The target is a DUF3630 domain-containing protein from Gammaproteobacteria. Its site combines a largely hydrophobic patch, formed mostly by helices, with neighbouring strands and acidic loops. The binder is a 68-residue minibinder. Every structure and binding outcome here is predicted, and none has been measured.

Target sequence: MSTNSYSFKINSTVAKAHKQLNIESINPNIDWDSFLSFSQWLIDIIDGHFISHDLGADLHRVSFEFEETRLVLTFEENSDSVWIELDNNADIDVLTFICQLLKSYE

Starting binder: SSEEEILAALKAAISYDSAILSSLFKELEKASGEEKEKVEEKIKEAALDLIKAIVIYDYREYKAVKAQ

Predicted starting complex, target first:
Amino acid sequence: MSTNSYSFKINSTVAKAHKQLNIESINPNIDWDSFLSFSQWLIDIIDGHFISHDLGADLHRVSFEFEETRLVLTFEENSDSVWIELDNNADIDVLTFICQLLKSYE
Amino acid sequence: SSEEEILAALKAAISYDSAILSSLFKELEKASGEEKEKVEEKIKEAALDLIKAIVIYDYREYKAVKAQ
């Protein structure tokens, strides 16, 4: 279990339109190397289940499960963007519920 | 069914966390100094646990309705 803690803001205005939840204003700042620790912490606070992580050229992806729904938390190195998206197109509405939960931690 | 058991467990968690919060608010009325800060911390933790259980319950119930 990670001992670090973070603060953040959830941008939910684009959730349905873009099928993702943007996580902004993460403090302390994260980068490519610390994204995994942040991901483990975030997944833990929402009672998710970490599955795996994958390192691409510019994308660091962490796969997890929330209430039997598979999701991906992604860091993009060029923009330092972080977002949650579905691992597939099933049950897009899970993002609404994750958003509600994450906003309680803002 | 398994889903009925999960929902029942979530309802029990909601009831439990609500009762804990009610008890903690009563303790807060009597607390002072350092004790008050510790009770406030416990209230925050219980409130987050309650919110989690409610959101998870709502999502699972939503899925069950959507599947019909």

The binder lays its second helix along the site. Leu48, Ile51 and Val55 cover the target's Phe97, Leu101, Ser104 and Tyr105, while Lys52 pairs with target Asp47. Farther along, Tyr59 and Tyr62 flank target Phe97, and Arg60, Lys63 and Lys66 face the acidic loops. Each design modifies the best so far, called the working design. Substitutions are always in the binder.

The first design, R60E, replaces a second-helix arginine that forms salt bridges with target Glu67 and Glu68. Against the working design, the variant loses heavily on predicted affinity. The model cannot place it reliably on the target. Reversing the charge probably turns two attractions into repulsions.

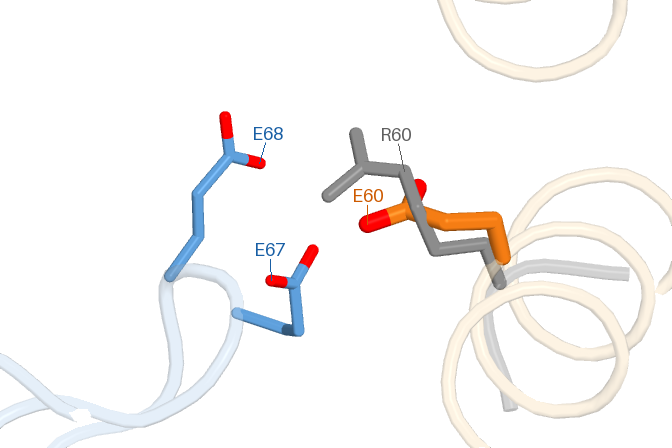
R60E laid onto the earlier design's pose, with the old side chain in gray, the new one in orange and target Glu67 and Glu68 in blue. Dashes in these pictures mark polar contacts in a single prediction; only those that persist from model to model count as bonds in the text.

R60Y exchanges the same doubly paired arginine for a neutral aromatic residue. Predicted affinity goes sharply down, and again no dependable binding mode emerges. Since tyrosine adds no negative charge, losing the positive one seems to be damaging enough. Arg60 stays.

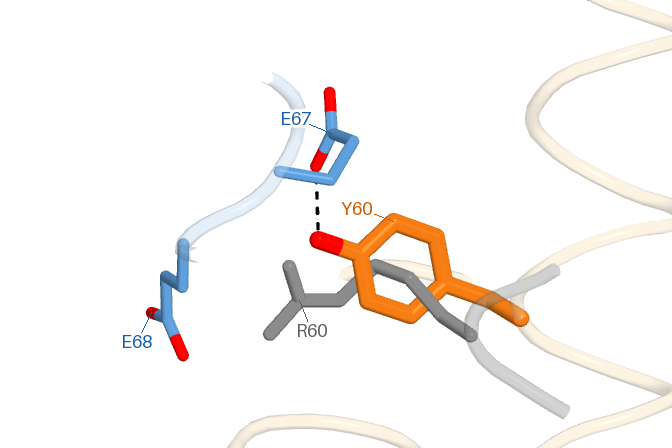
R60Y near target Glu67 and Glu68.

I56K+D58Q changes two second-helix residues: Ile56, which rests against target Phe66 and Glu67, and Asp58, which only grazes target Phe97. Introduce the pair and you get a large improvement in predicted binding. Lys56 keeps the isoleucine's contacts and adds salt bridges to target Asp47 and Glu67, while Gln58 settles against Phe97. Binder Tyr59 also gains packing with target Thr69, although binder Glu3 now lies near the like-charged target Glu68. Adding a positive charge and removing a negative one should both suit an acidic site, so this design cannot divide the credit. Both substitutions enter the working design.

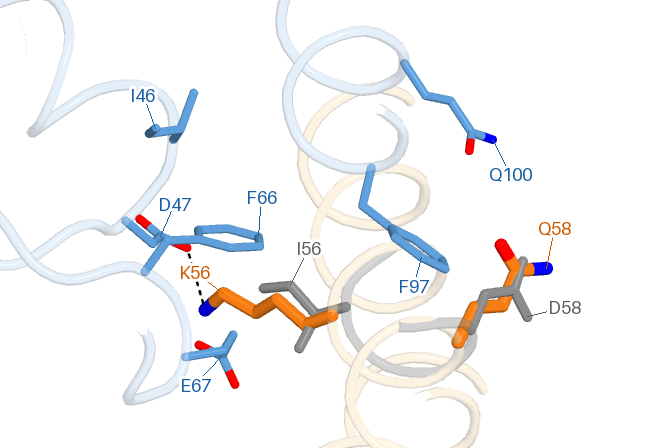
I56K+D58Q with target Ile46, Asp47, Phe66, Glu67, Phe97 and Gln100.

K56F puts a ring in place of the lysine that bridges target Asp47 and Glu67 and lies along Phe66. The variant falls far behind the working design in predicted affinity, and its placement becomes uncertain. Phenylalanine cannot form salt bridges and may be too bulky between the acidic loops.

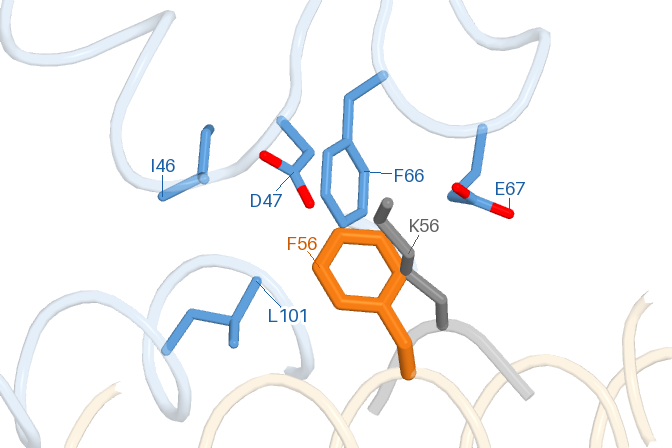
K56F beside target Ile46, Asp47, Phe66, Glu67 and Leu101.

Y59F removes the hydroxyl from a tyrosine that touches target Phe66, Glu67, Thr69, Val94 and Phe97 and hydrogen-bonds to Thr69. The affinity prediction moves down. The ring keeps its packing partners, but the hydrogen bond is gone. Nearby, binder Tyr62 and Lys63 gain hydrogen bonds to target Asp91 and Thr69 respectively, and binder Lys66 loses its salt bridge to Asp93. The hydroxyl probably helps anchor the ring, so Tyr59 is retained.

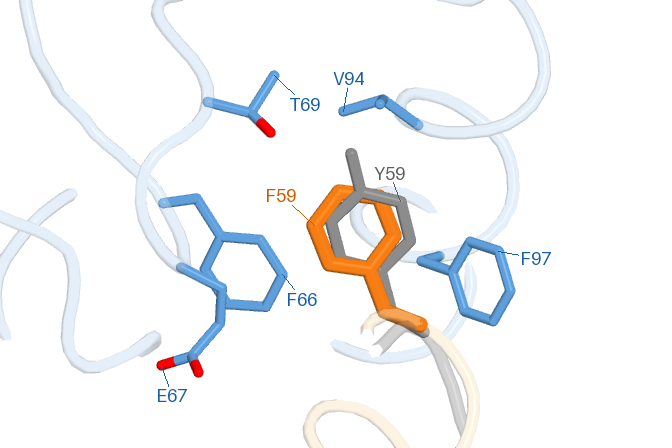
Y59F among target Phe66, Glu67, Thr69, Val94 and Phe97.

K56R+Q58L alters both the lysine paired with target Asp47 and Glu67 and the glutamine lying against Phe97. Together they bring a decline in predicted binding. Arg56 preserves both salt bridges, but Leu58 makes only glancing contact with Phe97. New hydrogen bonds from binder Tyr59 to target Asp91 and from Lys63 to target Thr69 do not rescue the design. Either substitution could be responsible, and neither is kept.

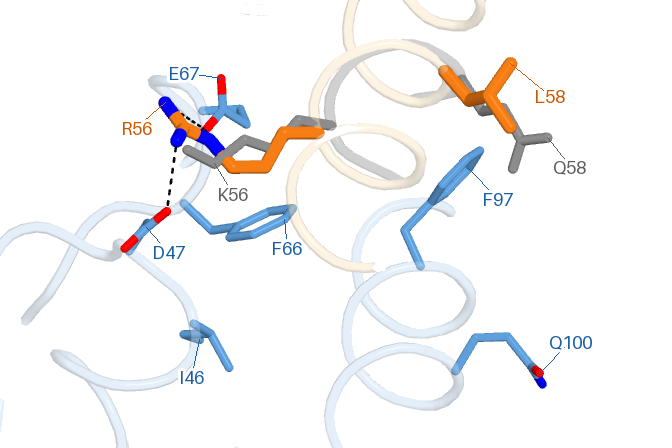
K56R+Q58L with target Asp47, Phe66, Glu67, Phe97 and Gln100.

K63Y replaces a lysine, late in the second helix, that hydrogen-bonds to the backbone of target Glu67. Against the working design, it loses by a wide margin on predicted affinity. Tyr63 turns to target Asp91 and Val94, packing and hydrogen-bonding with both, while binder Tyr59 loses its packing against Thr69. These new contacts apparently cannot replace the backbone bond and a positive charge near the acidic loops.

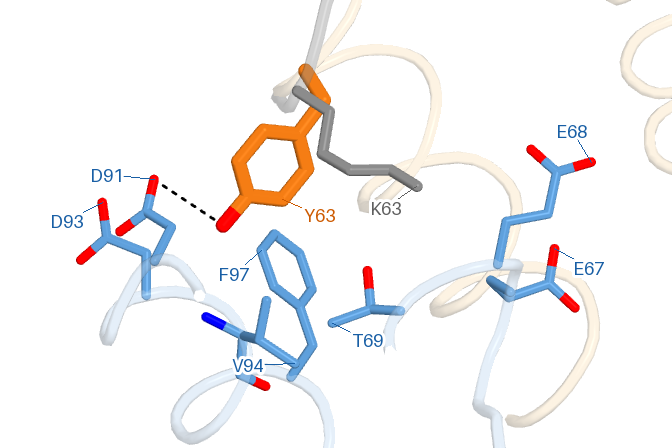
K63Y near target Glu67, Glu68, Thr69, Asp91, Asp93 and Val94.

K63I swaps that same backbone-bonded lysine for a branched hydrophobic residue. Predicted affinity is down, and Ile63 finds no lasting partner on the target. Both replacements give up the charge and the bond to Glu67, the likely common cost. Lys63 remains.

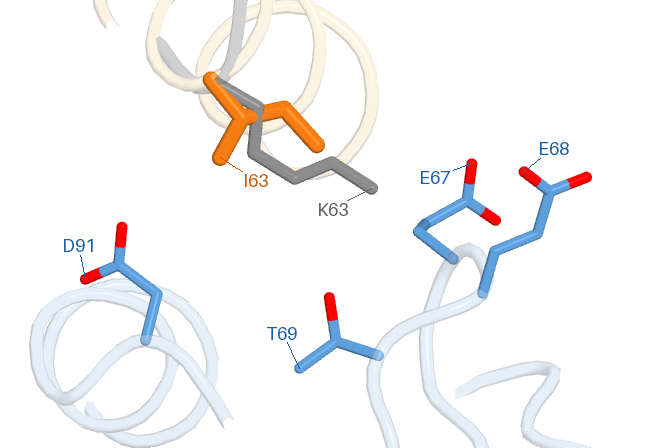
K63I near target Glu67, Glu68, Thr69 and Asp91.

L48I+V55L reshapes two hydrophobic residues of the second helix. Leu48 touches target Ser104 and Tyr105, and Val55 touches Phe97. Make both substitutions and predicted binding drops steeply. Ile48 reaches only Tyr105, while Leu55 leaves Phe97 for Gln100 and Leu101. The patch seems sensitive to side-chain shape, but the loss cannot be assigned to either position. The pair is dropped.

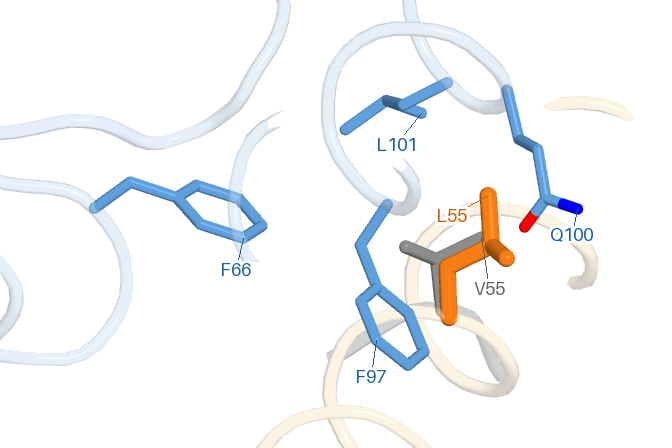
The V55L substitution of this pair, with target Phe66, Phe97, Gln100 and Leu101.

K56R, now on its own, replaces the lysine that pairs with target Asp47 and Glu67. It trails the working design on predicted affinity, so the arginine carries a cost even without Q58L. Arg56 keeps both salt bridges and the contact with Phe66, and adds packing against Asp47. Those contacts do not explain the loss, though the slimmer tip of lysine may fit better.

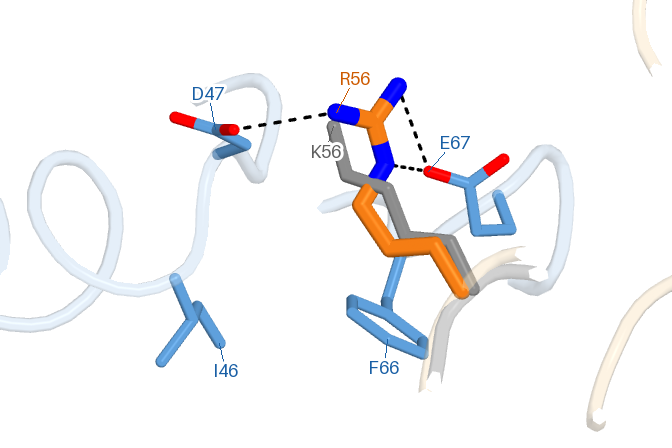
K56R beside target Ile46, Asp47, Phe66 and Glu67.

L10I changes a first-helix leucine that merely brushes target Glu67. The affinity prediction is essentially flat. Ile10 is just as peripheral, which probably explains the indifference, and the working design keeps Leu10.

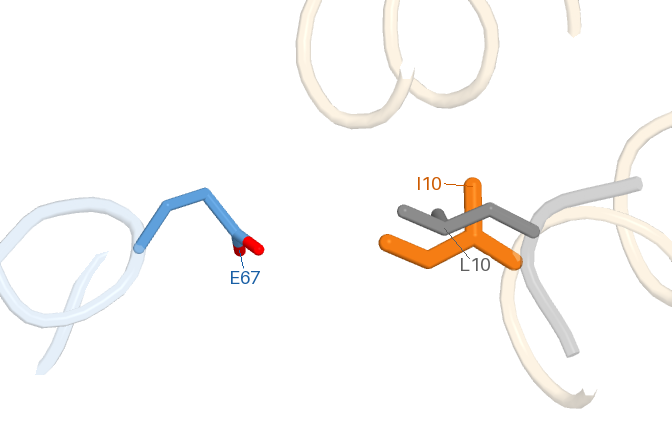
L10I near target Glu67.

L48F enlarges the leucine that sits against target Ser104 and Tyr105. Introduce it and you get an improvement in predicted binding. Phe48 keeps Tyr105 and trades Ser104 for Leu101. A broad aromatic ring plausibly covers this hydrophobic end of the site better than leucine does. L48F joins I56K+D58Q in the working design.

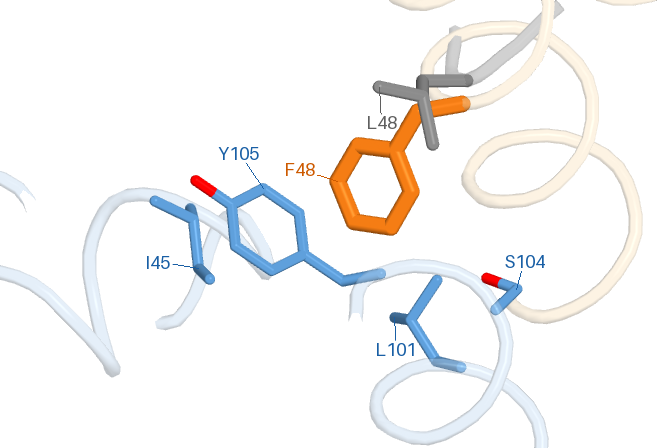
L48F with target Ile45, Leu101, Ser104 and Tyr105.

K66L removes a lysine near the binder's C-terminus that forms salt bridges with target Asp91 and Asp93. Against the working design, the variant roughly ties on predicted affinity, even though Leu66 makes no persistent contact. Salt bridges at the edge of an interface are often exposed to water and may contribute little. With nothing gained, Lys66 stays.

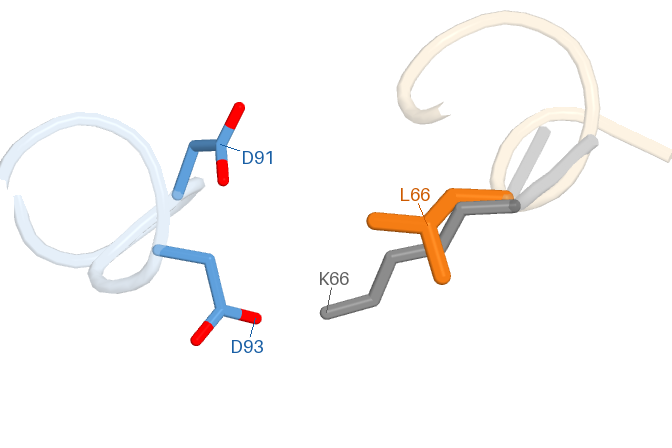
K66L near target Asp91 and Asp93.

K56N shortens and neutralizes Lys56, which in the current working design pairs with target Asp47 and lies against Phe66 and Glu67. Predicted affinity is far down, and the model settles on no trustworthy complex. Polarity alone seems insufficient, since asparagine lacks both the charge and the reach of lysine.

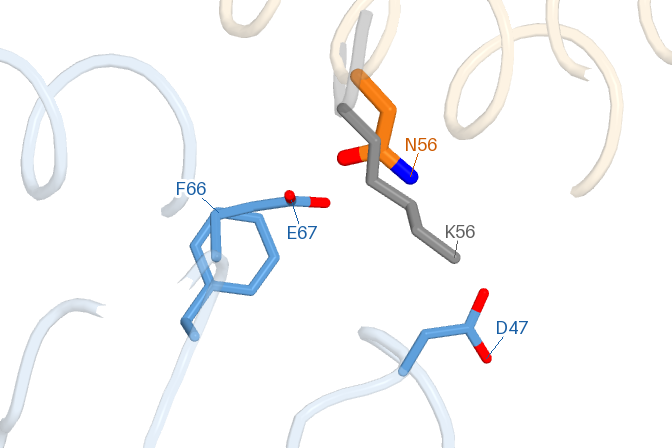
K56N beside target Asp47, Phe66 and Glu67.

K56I returns that Asp47-paired lysine to the starting residue, with Gln58 and Phe48 still in place. The result is a decline in predicted binding. Ile56 still touches target Phe66 and Glu67 but has no salt bridge. Elsewhere, binder Phe48 shifts from target Leu101 to Ile45, Val55 picks up Leu101, Tyr59 loses packing with Thr69, and Glu3 moves away from Glu68. This reversion shows that Lys56 contributes in its own right, probably by combining charge with a good fit, and it is retained.

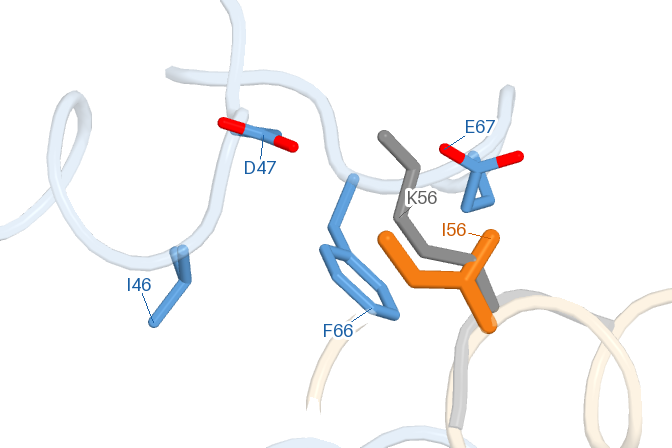
K56I beside target Ile46, Asp47, Phe66 and Glu67.

I51M+V55T changes Ile51, which touches target Ser104, and Val55, which now touches Phe97 and Gln100. The variant comes out about level with the working design on predicted affinity. Met51 extends to Gln100 while keeping Ser104. Thr55 stays against Phe97 and hydrogen-bonds to Gln100, and binder Gln58 gains a hydrogen bond to Gln100 too. These bonds may only repay the cost of shedding water from polar groups. The pair is not carried forward.

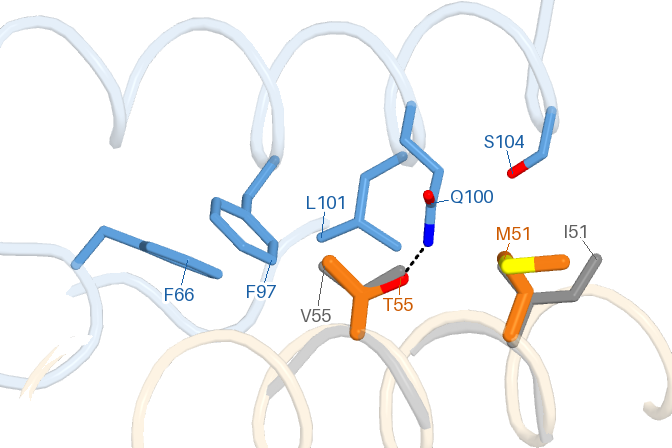
I51M+V55T with target Phe66, Phe97, Gln100, Leu101 and Ser104.

The best design overall is L48F+I56K+D58Q. It is predicted to bind far better than the starting binder, and its interface is modelled with confidence.

Final binder: SSEEEILAALKAAISYDSAILSSLFKELEKASGEEKEKVEEKIKEAAFDLIKAIVKYQYREYKAVKAQ

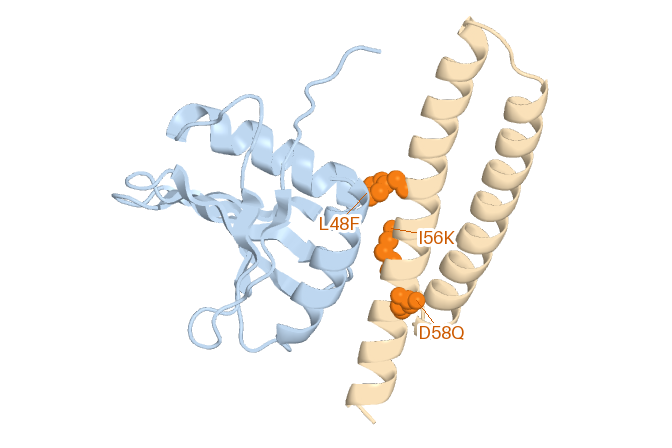
The final complex, with the target in pale blue, the binder in pale orange and the side chains that differ from the start as orange spheres.

For this target, the predictions favor a helix with hydrophobic residues over the patch and positive charges toward the acidic loops. At the patch, they prefer phenylalanine at binder position 48, against target Leu101 and Tyr105. Positions 51 and 55 accept Ile with Val or Met with Thr, the small branched residue at 55 staying against target Phe97. Position 59 is better with tyrosine, which both packs and hydrogen-bonds to target Thr69.

At the loops, the predictions favor Lys56 by target Asp47, Arg60 across Glu67 and Glu68, and Lys63 at the Glu67 backbone. Binder Lys52 and Tyr62 also make contacts throughout but are untested, and the benefit of Gln58 is never isolated. Positions 10 and 66 tolerate the substitutions tried. The changes to avoid are neutral or acidic residues at 60, neutral residues at 56 or 63, arginine at 56, and Ile48 combined with Leu55. Extra contacts alone are a poor guide, because several designs gain them without any gain in predicted affinity.